Substitutions in a minibinder against ApaG

The starting design was a helical minibinder of 77 residues, modelled against the strands of the Co2+/Mg2+ efflux protein ApaG from Burkholderiales. All structures and binding changes described here were computed, not measured.

Target sequence: MTSARLVCSVQTRFLPEQSDPAQSRYAYAYTVSIENRGTLAAQLIARHWQIEEGGEPTQEVHGLGVVGQQPLLGPGESHEYTSWVQIGHPQGRMKGRFLFVSVEAEPFEVEVPAFELAFANMLH

Starting binder sequence: MSEWFREMKKWVAKELKKLLNKLIYQLEMGLISREEFAENTIEIGNILIATRGEDSPEYKEFKKTVKKVRKAVEAQQ

In silico complex, binder last:
């Protein structure tokens, strides 16, 4: 059975040089890894991020592809990209969805599980 | 089909129209070749068909625009 099966994972990193806590500016990099664990190739067409700060939805981001590209992921292939977000709270949370189109011309969505924007040493 | 999925496909169609206009400008300014323009418009067309359908107003408008540009380029040869 041929199918596209995109699995996403995210790593985050606080950016102290891009932050100014005295002015409530907290910047994070997030690195998204997307792997096609299926047998059908698919192309990333668009992304949508929802951002919560202090438990409240505050920002949404839409974009074509990722970082100016629309990668085609064949079976077993991976794509990784890094982007940035600034929030007005020391902690935040993001979740997202991607729009893909398979090489069989079928559009579908892929969810990115929610992840935290926080210092590595903020919690034990 | 989720509402997000429907709305995202509409948003993509709008953004692809903007991209087509940018490609036309770049072609007119000599910033991309005729071959580059053709390759990019084929890709845009395939995405529009997949996300909006072959009979959609967005794809029909896209086809008309691309055909007009290609005729203008061919007439200059």
């Amino acid at each position: 059975m041929t199918s596209a099966r995109l699995v996403c994972s995210v790593q985050t990193r606080f950016l102290p040089e891009q932050s100014d806590p005295a002015q409530s500016r907290y910047a994070y990099a997030y690195t998204v890894s997307i792997e096609n664990r299926g047998t059908l190739a698919a192309q990333l067409i668009a992304r949508h991020w929802q951002i919560e700060e202090g438990g409240e939805p505050t920002q949404e981001v839409h974009g074509l592809g990722v970082v100016g590209q629309q990668p085609l992921l064949g079976p077993g292939e991976s794509h990784e990209y890094t982007s940035w977000v600034q929030i007005g709270h020391p902690q935040g949370r993001m979740k997202g969805r991607f729009l893909f189109v398979s090489v069989e011309a079928e559009p579908f969505e892929v969810e990115v599980p929610a992840f935290e924007l926080a210092f590595a040493n903020m919690l034990h | 089909m989720s509402e997000w999925f429907r709305e995202m496909k509409k948003w993509v169609a709008k953004e692809l129209k903007k991209l087509l206009n940018k490609l036309i400008y770049q072609l007119e300014m000599g910033l991309i070749s005729r071959e580059e323009f053709a390759e990019n418009t084929i890709e845009i067309g395939n995405i529009l068909i997949a996300t909006r359908g072959e009979d959609s107003p967005e794809y029909k408008e896209f086809k008309k625009t691309v055909k007009k540009v290609r005729k203008a380029v061919e007439a200059q040869q």

Helix 1 of the binder supplied most of the interface. Its Trp4 hydrogen-bonded to target His48 and lay against target Arg97, Leu99 and Glu109, with Phe5, Met8 and Lys9 also gathered around target Leu99. Farther along, Trp11, Val12 and Glu15 met target Leu64. Just ahead of the helix, binder Ser2 hydrogen-bonded to target Glu109. From helix 2, Glu43 hydrogen-bonded to target Gln43, Ile47 rested on target Ile45, and Ala50 sat against target Val101 and Ala105.

Each variant was made by substitution in the template, meaning the best binder up to that point.

1. In the Leu16Ile variant, predicted recognition of the target was far poorer. Both side chains at this helix 1 position only grazed target Leu64, but binder Ala50 lost its contact with target Ala105. Isoleucine branches next to the backbone, and may have altered how the binder's helices fitted together. The starting design remained the template.

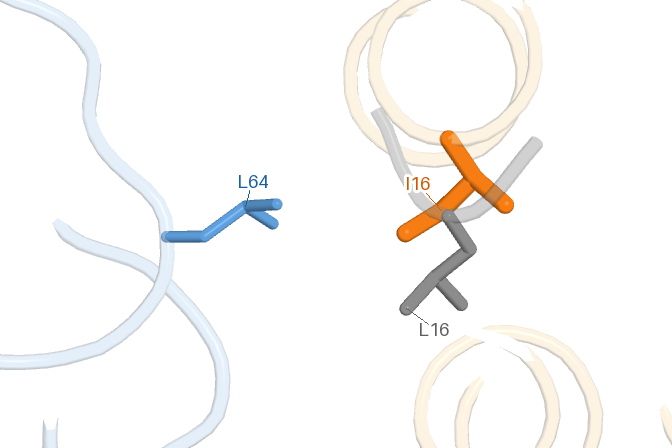
Leu16Ile beside target Leu64, with the old side chain in gray, the new one in orange and the target residue in blue. Dashes in these pictures mark polar contacts in a single prediction; only those that persist from model to model count as bonds in the text.

2. With Glu15Tyr, the binder was predicted to hold the target much less firmly. Glu15 in helix 1 had leaned on target Leu64, whereas the variant could not be placed reliably on the target. A ring might seem a good partner for leucine, but perhaps it was too bulky here. The substitution was dropped.

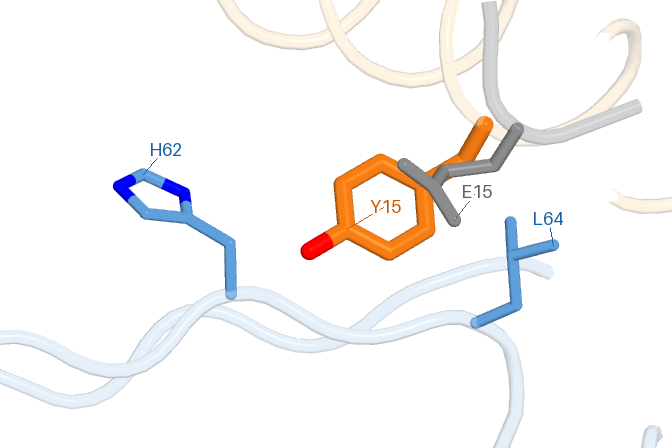
Glu15Tyr with target His62 and Leu64.

3. In the Trp4Phe/Phe5Gln variant, the binder's computed hold on the target was much weaker, and no dependable binding arrangement emerged. Phenylalanine lacks the ring NH with which Trp4 could bond to target His48, and glutamine put a polar group where Phe5 had covered target Leu99, Pro107 and Phe108. Either could have been responsible, and neither was kept.

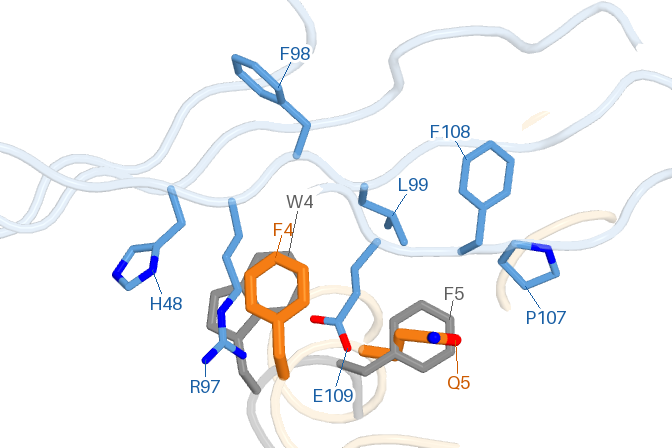
Trp4Phe/Phe5Gln with target residues including His48, Leu99, Pro107 and Phe108.

4. With Val12Ile/Ala50Phe, recognition was predicted to deteriorate sharply. Val12 had touched target Ile45 and Leu64, and Ala50 had fitted against target Val101 and Ala105, but the variant's position was uncertain. Both substitutions added hydrophobic bulk where smaller residues already reached the target, suggesting crowding at one site or both. The template stood.

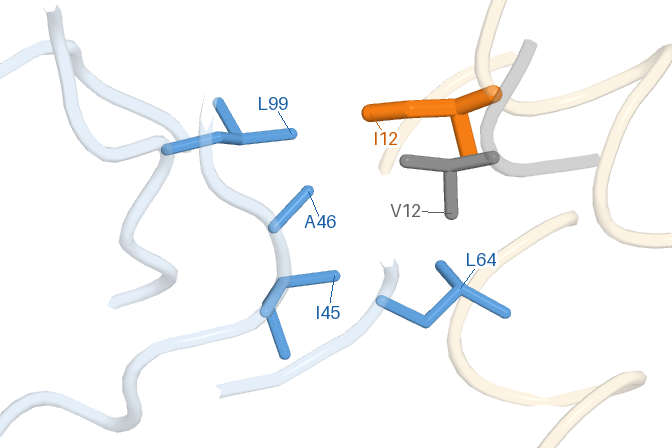
Val12Ile with target Ile45, Ala46, Leu64 and Leu99.

5. Put simply, Phe5Trp/Met8Glu made the modelled binder stick far less tightly, with no trustworthy placement. Met8 had stretched across target Arg47, His48, His62 and Leu99. Despite the nearby arginine, burying a carboxylate there was probably costly, although the larger ring at binder position 5 may also have interfered. The pair was discarded.

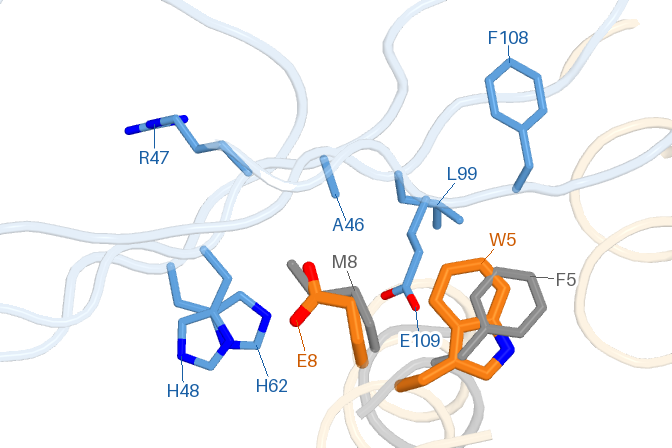
Phe5Trp/Met8Glu with target residues including Arg47, His48, His62, Leu99 and Phe108.

6. Adding Trp4Glu was expected to make binding much weaker. The indole had combined a hydrogen bond to target His48 with broad packing, and without it the binder found no well-defined seat. A short acidic side chain presumably could not cover that surface, and might have been repelled by target Glu109. Trp4 stayed.

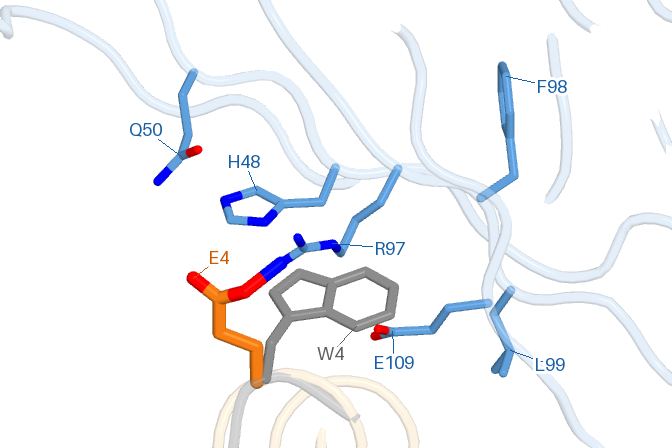
Trp4Glu with target residues including His48, Arg97, Leu99 and Glu109.

7. In the Met8Ser variant, predicted recognition was far poorer, and the bound arrangement was unclear. Serine is too short to span target Arg47, His48, His62 and Leu99 as methionine had. Since no charge was introduced, losing the long nonpolar chain appeared to be damaging in itself. Met8 was retained.

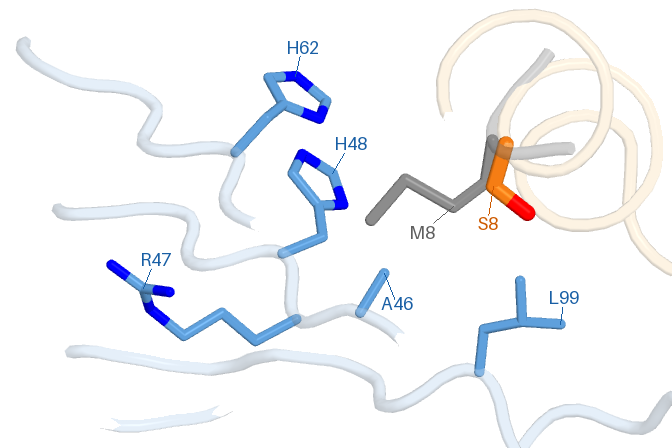
Met8Ser with target Ala46, Arg47, His48, His62 and Leu99.

8. With Arg70Ile, the binder held the target about as firmly in the prediction. Neither residue at this helix 3 position made a lasting contact with ApaG, which probably explained why trading a charge for a hydrophobic group mattered so little. The template was left as it was.

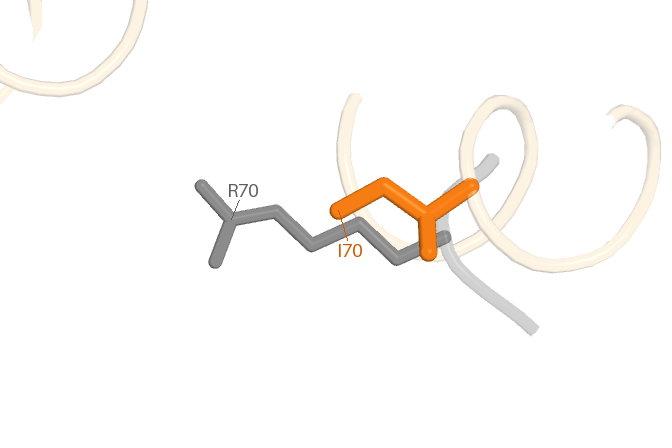
Arg70Ile, with no target residue close enough to be drawn.

9. In the Phe5Leu/Leu31Glu variant, the binder's predicted hold was stronger. Leu5 kept the contact with target Phe108 but gave up those with Leu99 and Pro107, while binder Lys9 now reached target Pro107. Binder position 31, in a loop, had no persistent target contact in either form. The smaller Leu5 may have let helix 1 settle differently, or Glu31 may have suited its loop better; their effects were not separated. This variant became the template.

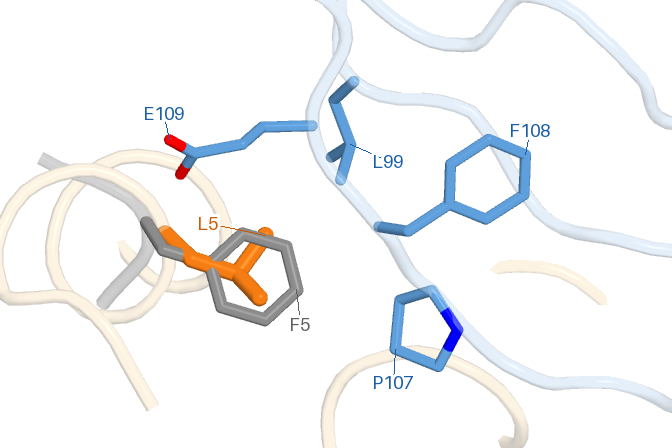
Phe5Leu with target Leu99, Pro107, Phe108 and Glu109.

10. With Leu5Asn/Leu16Ile, recognition was expected to deteriorate greatly, and the complex could not be modelled with confidence. Polar asparagine was a plausible misfit against target Phe108, where Leu5 had rested. However, Leu16Ile had already been harmful alone, so the loss could not be assigned to position 5. Both were set aside.

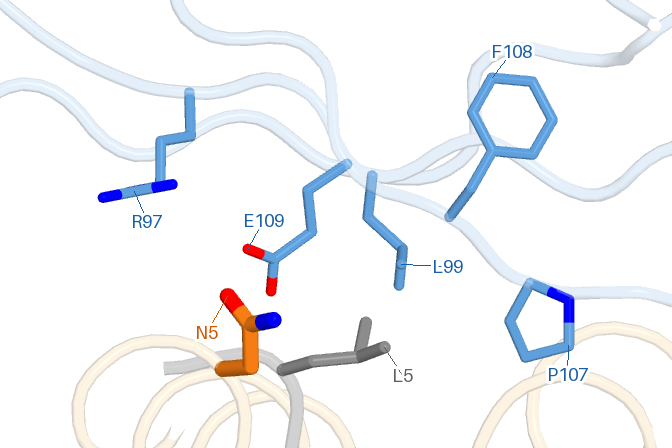
Leu5Asn with target Arg97, Leu99, Pro107, Phe108 and Glu109.

11. Leu5His/Glu43Met made the binder stick much less tightly in the model. Where Leu5 had pressed against target Phe108, His5 only brushed target Leu99, Phe108 and Glu109. Met43 lost the hydrogen bond to target Gln43, kept a contact that Glu43 made with target Gln70 in this template, and added one with target Val66. Looser packing, the missing bond or both may have outweighed that addition. Neither substitution was carried forward.

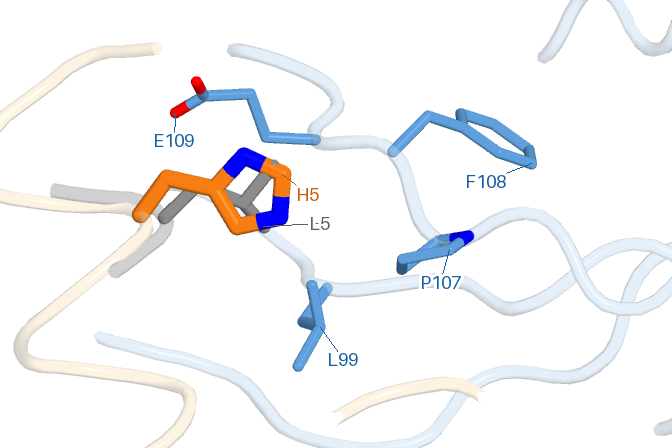
Leu5His with target Leu99, Pro107, Phe108 and Glu109.

12. Adding Met8Val was predicted to make binding far weaker. In the template, Met8 lay against target Ala46, His48 and His62, while Val8 met only target Leu99. Taken with the serine result, this suggested that the site called for methionine's reach and flexibility, and that hydrophobicity alone was insufficient. Valine was not adopted.

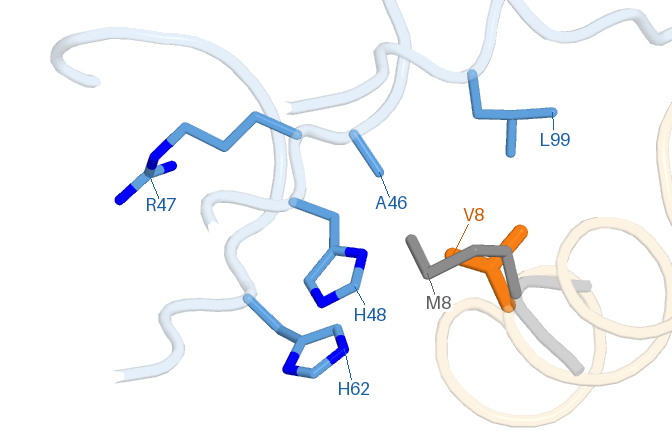
Met8Val with target Ala46, Arg47, His48, His62 and Leu99.

13. In the Trp11Gln variant, computed recognition was much poorer, with no reliable fit to the target. Trp11 in helix 1 had covered target His62, Gly63 and Leu64. Glycine leaves a strand's backbone accessible to a flat ring, and the smaller, polar glutamine probably could not replace that cover. The template kept Trp11.

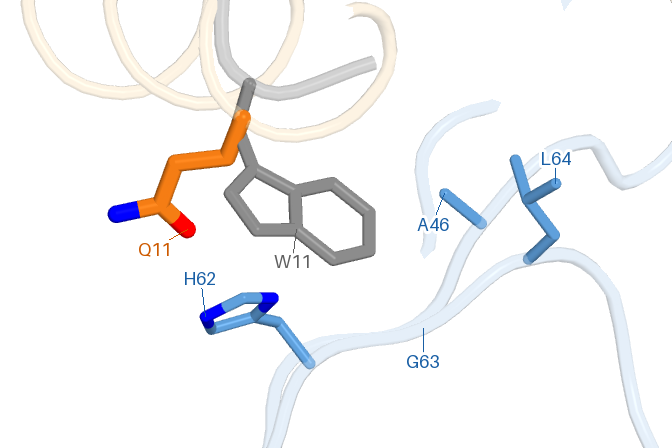
Trp11Gln with target Ala46, His62, Gly63 and Leu64.

14. With Trp4Glu, now made in the Leu5/Glu31 template, the binder was again predicted to hold the target far less firmly. Here Trp4 had touched target Phe98 as well as its original partners, and the variant had no convincing placement. The need for the indole seemed to have survived the change next door, and glutamate was rejected again.

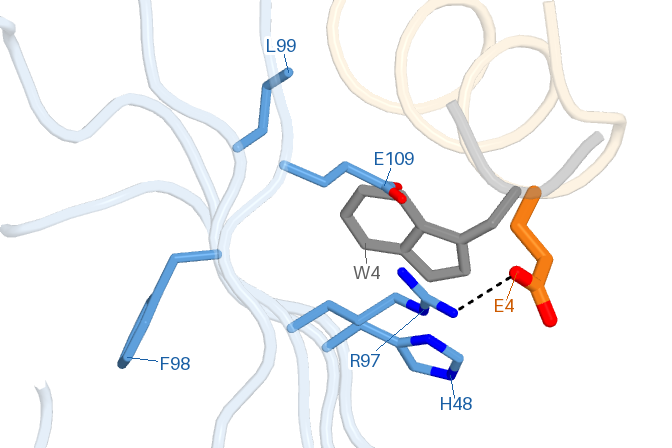
Trp4Glu with target His48, Arg97, Phe98, Leu99 and Glu109.

15. In the Trp4Phe variant, the modelled hold on the target was much weaker. Phe4 still lay against target His48, Arg97, Phe98 and Glu109, and binder Leu5 gained a contact with target Glu109. Missing were the hydrogen bond to target His48 and the packing against target Leu99. An aromatic ring was apparently enough to seat the binder, but not to replace tryptophan's NH and breadth. Trp4 remained.

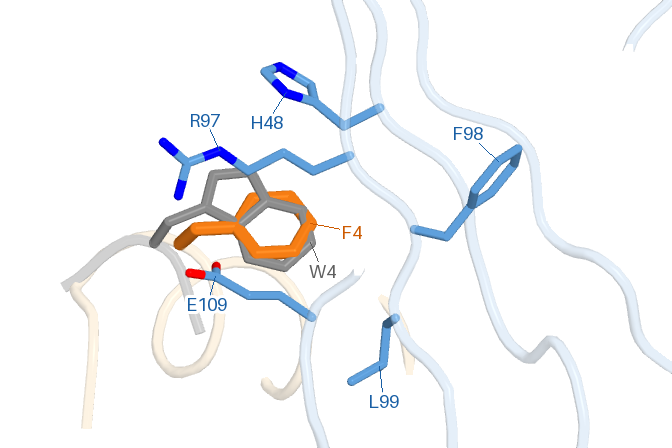
Trp4Phe with target His48, Arg97, Phe98, Leu99 and Glu109.

16. With Met1Glu, recognition was predicted to improve. Neither residue at the binder's N-terminus engaged the target consistently, so the contacts did not explain the gain. An acidic residue near the start of a helix can stabilize it, which was one possible reason. Glu1 joined Leu5 and Glu31 in the template.

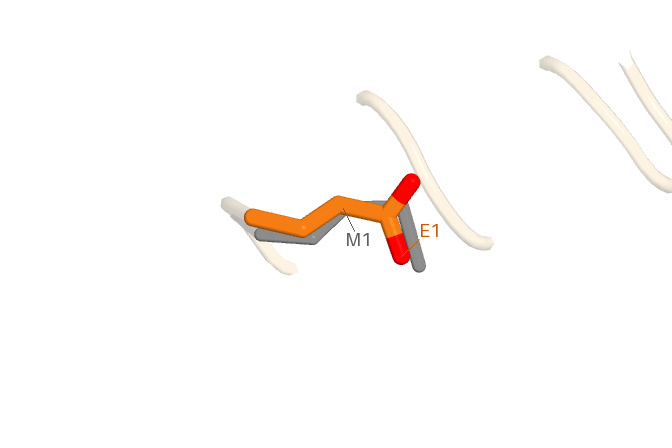
Met1Glu, with no target residue near enough to be shown.

17. Arg70Ile, repeated in the new template, left the binder sticking about as before in the prediction. Position 70 again formed no stable contact with the target, consistent with this part of helix 3 contributing little to the interface. Arg70 was kept.

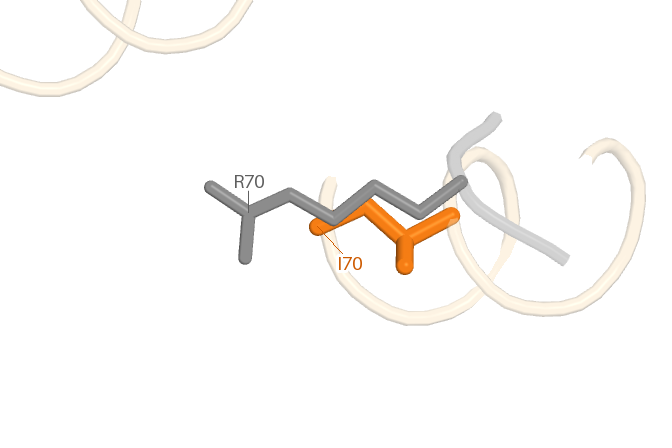
Arg70Ile, with no target residue within drawing range.

18. Adding Thr51Ile was expected to make binding tighter. Thr51 in helix 2 had lightly touched target Val101 and Pro107, and Ile51 extended this glancing contact to target Leu99, while binder Val12 lost its packing against target Ile45. Removing a hydroxyl and adding hydrocarbon may have suited this nonpolar patch, though such light contacts made that reading tentative. Ile51 entered the template.

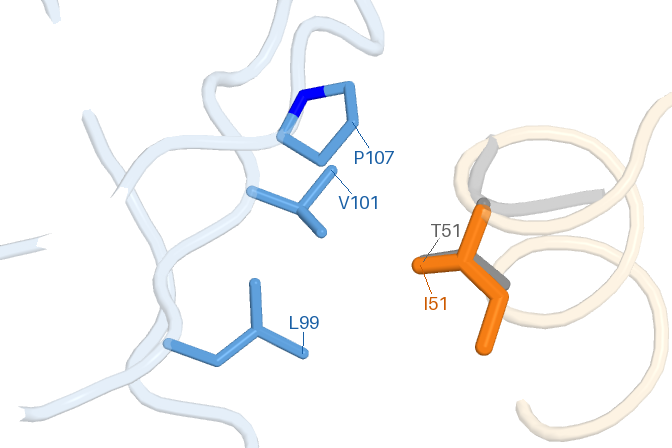
Thr51Ile with target Leu99, Val101 and Pro107.

19. In the Glu43Gln variant, predicted recognition was essentially intact. In this template Glu43 only skimmed target Gln43, and the glutamine that replaced it made no sustained contact. The earlier hydrogen bond was already absent, so there was probably little to lose. The substitution was not taken up.

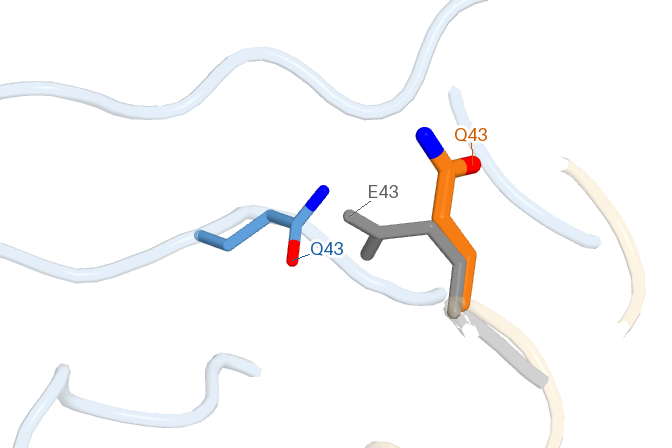
Binder Glu43Gln with target Gln43.

The best design overall was variant 18, which carried Met1Glu/Phe5Leu/Leu31Glu/Thr51Ile. It was predicted to bind far better than the starting design, and its interface was modelled with confidence.

Final binder sequence: ESEWLREMKKWVAKELKKLLNKLIYQLEMGEISREEFAENTIEIGNILIAIRGEDSPEYKEFKKTVKKVRKAVEAQQ

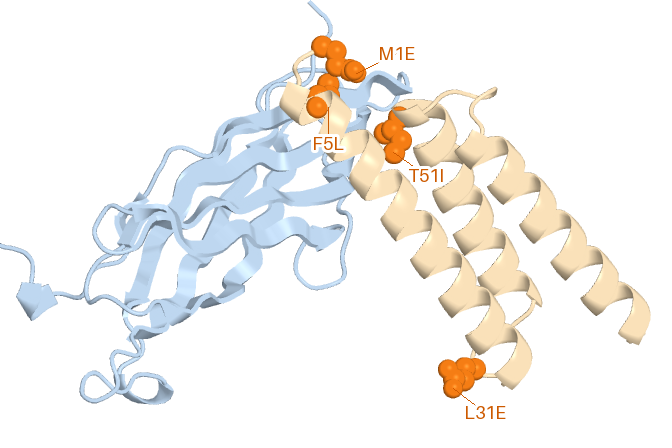
The whole final complex, with the target in pale blue, the binder in pale orange and the side chains that differ from the start as orange spheres.

Against ApaG, the predictions favored a helix that lays large, mostly nonpolar side chains across the target's strands. Binder positions 4, 8 and 11 carried the interface. Position 4 called for tryptophan, bonding to target His48 and covering target Arg97, Phe98, Leu99 and Glu109. Position 8 called for a long, flexible methionine reaching target Ala46, His48 and His62, and position 11 for a broad ring over target His62, Gly63 and Leu64.

Around that core, the predictions favored isoleucine at binder position 51 near target Leu99, Val101 and Pro107, and glutamate at position 1, outside the contacts. Leu5 against target Phe108 was favored together with Glu31. They argued against phenylalanine or glutamate at position 4, short side chains at 8, glutamine at 11, tyrosine at 15 and isoleucine at 16. Polar residues at position 5, a charge at 8 and extra bulk at 12 and 50 also looked best avoided, although each was tried only alongside another substitution.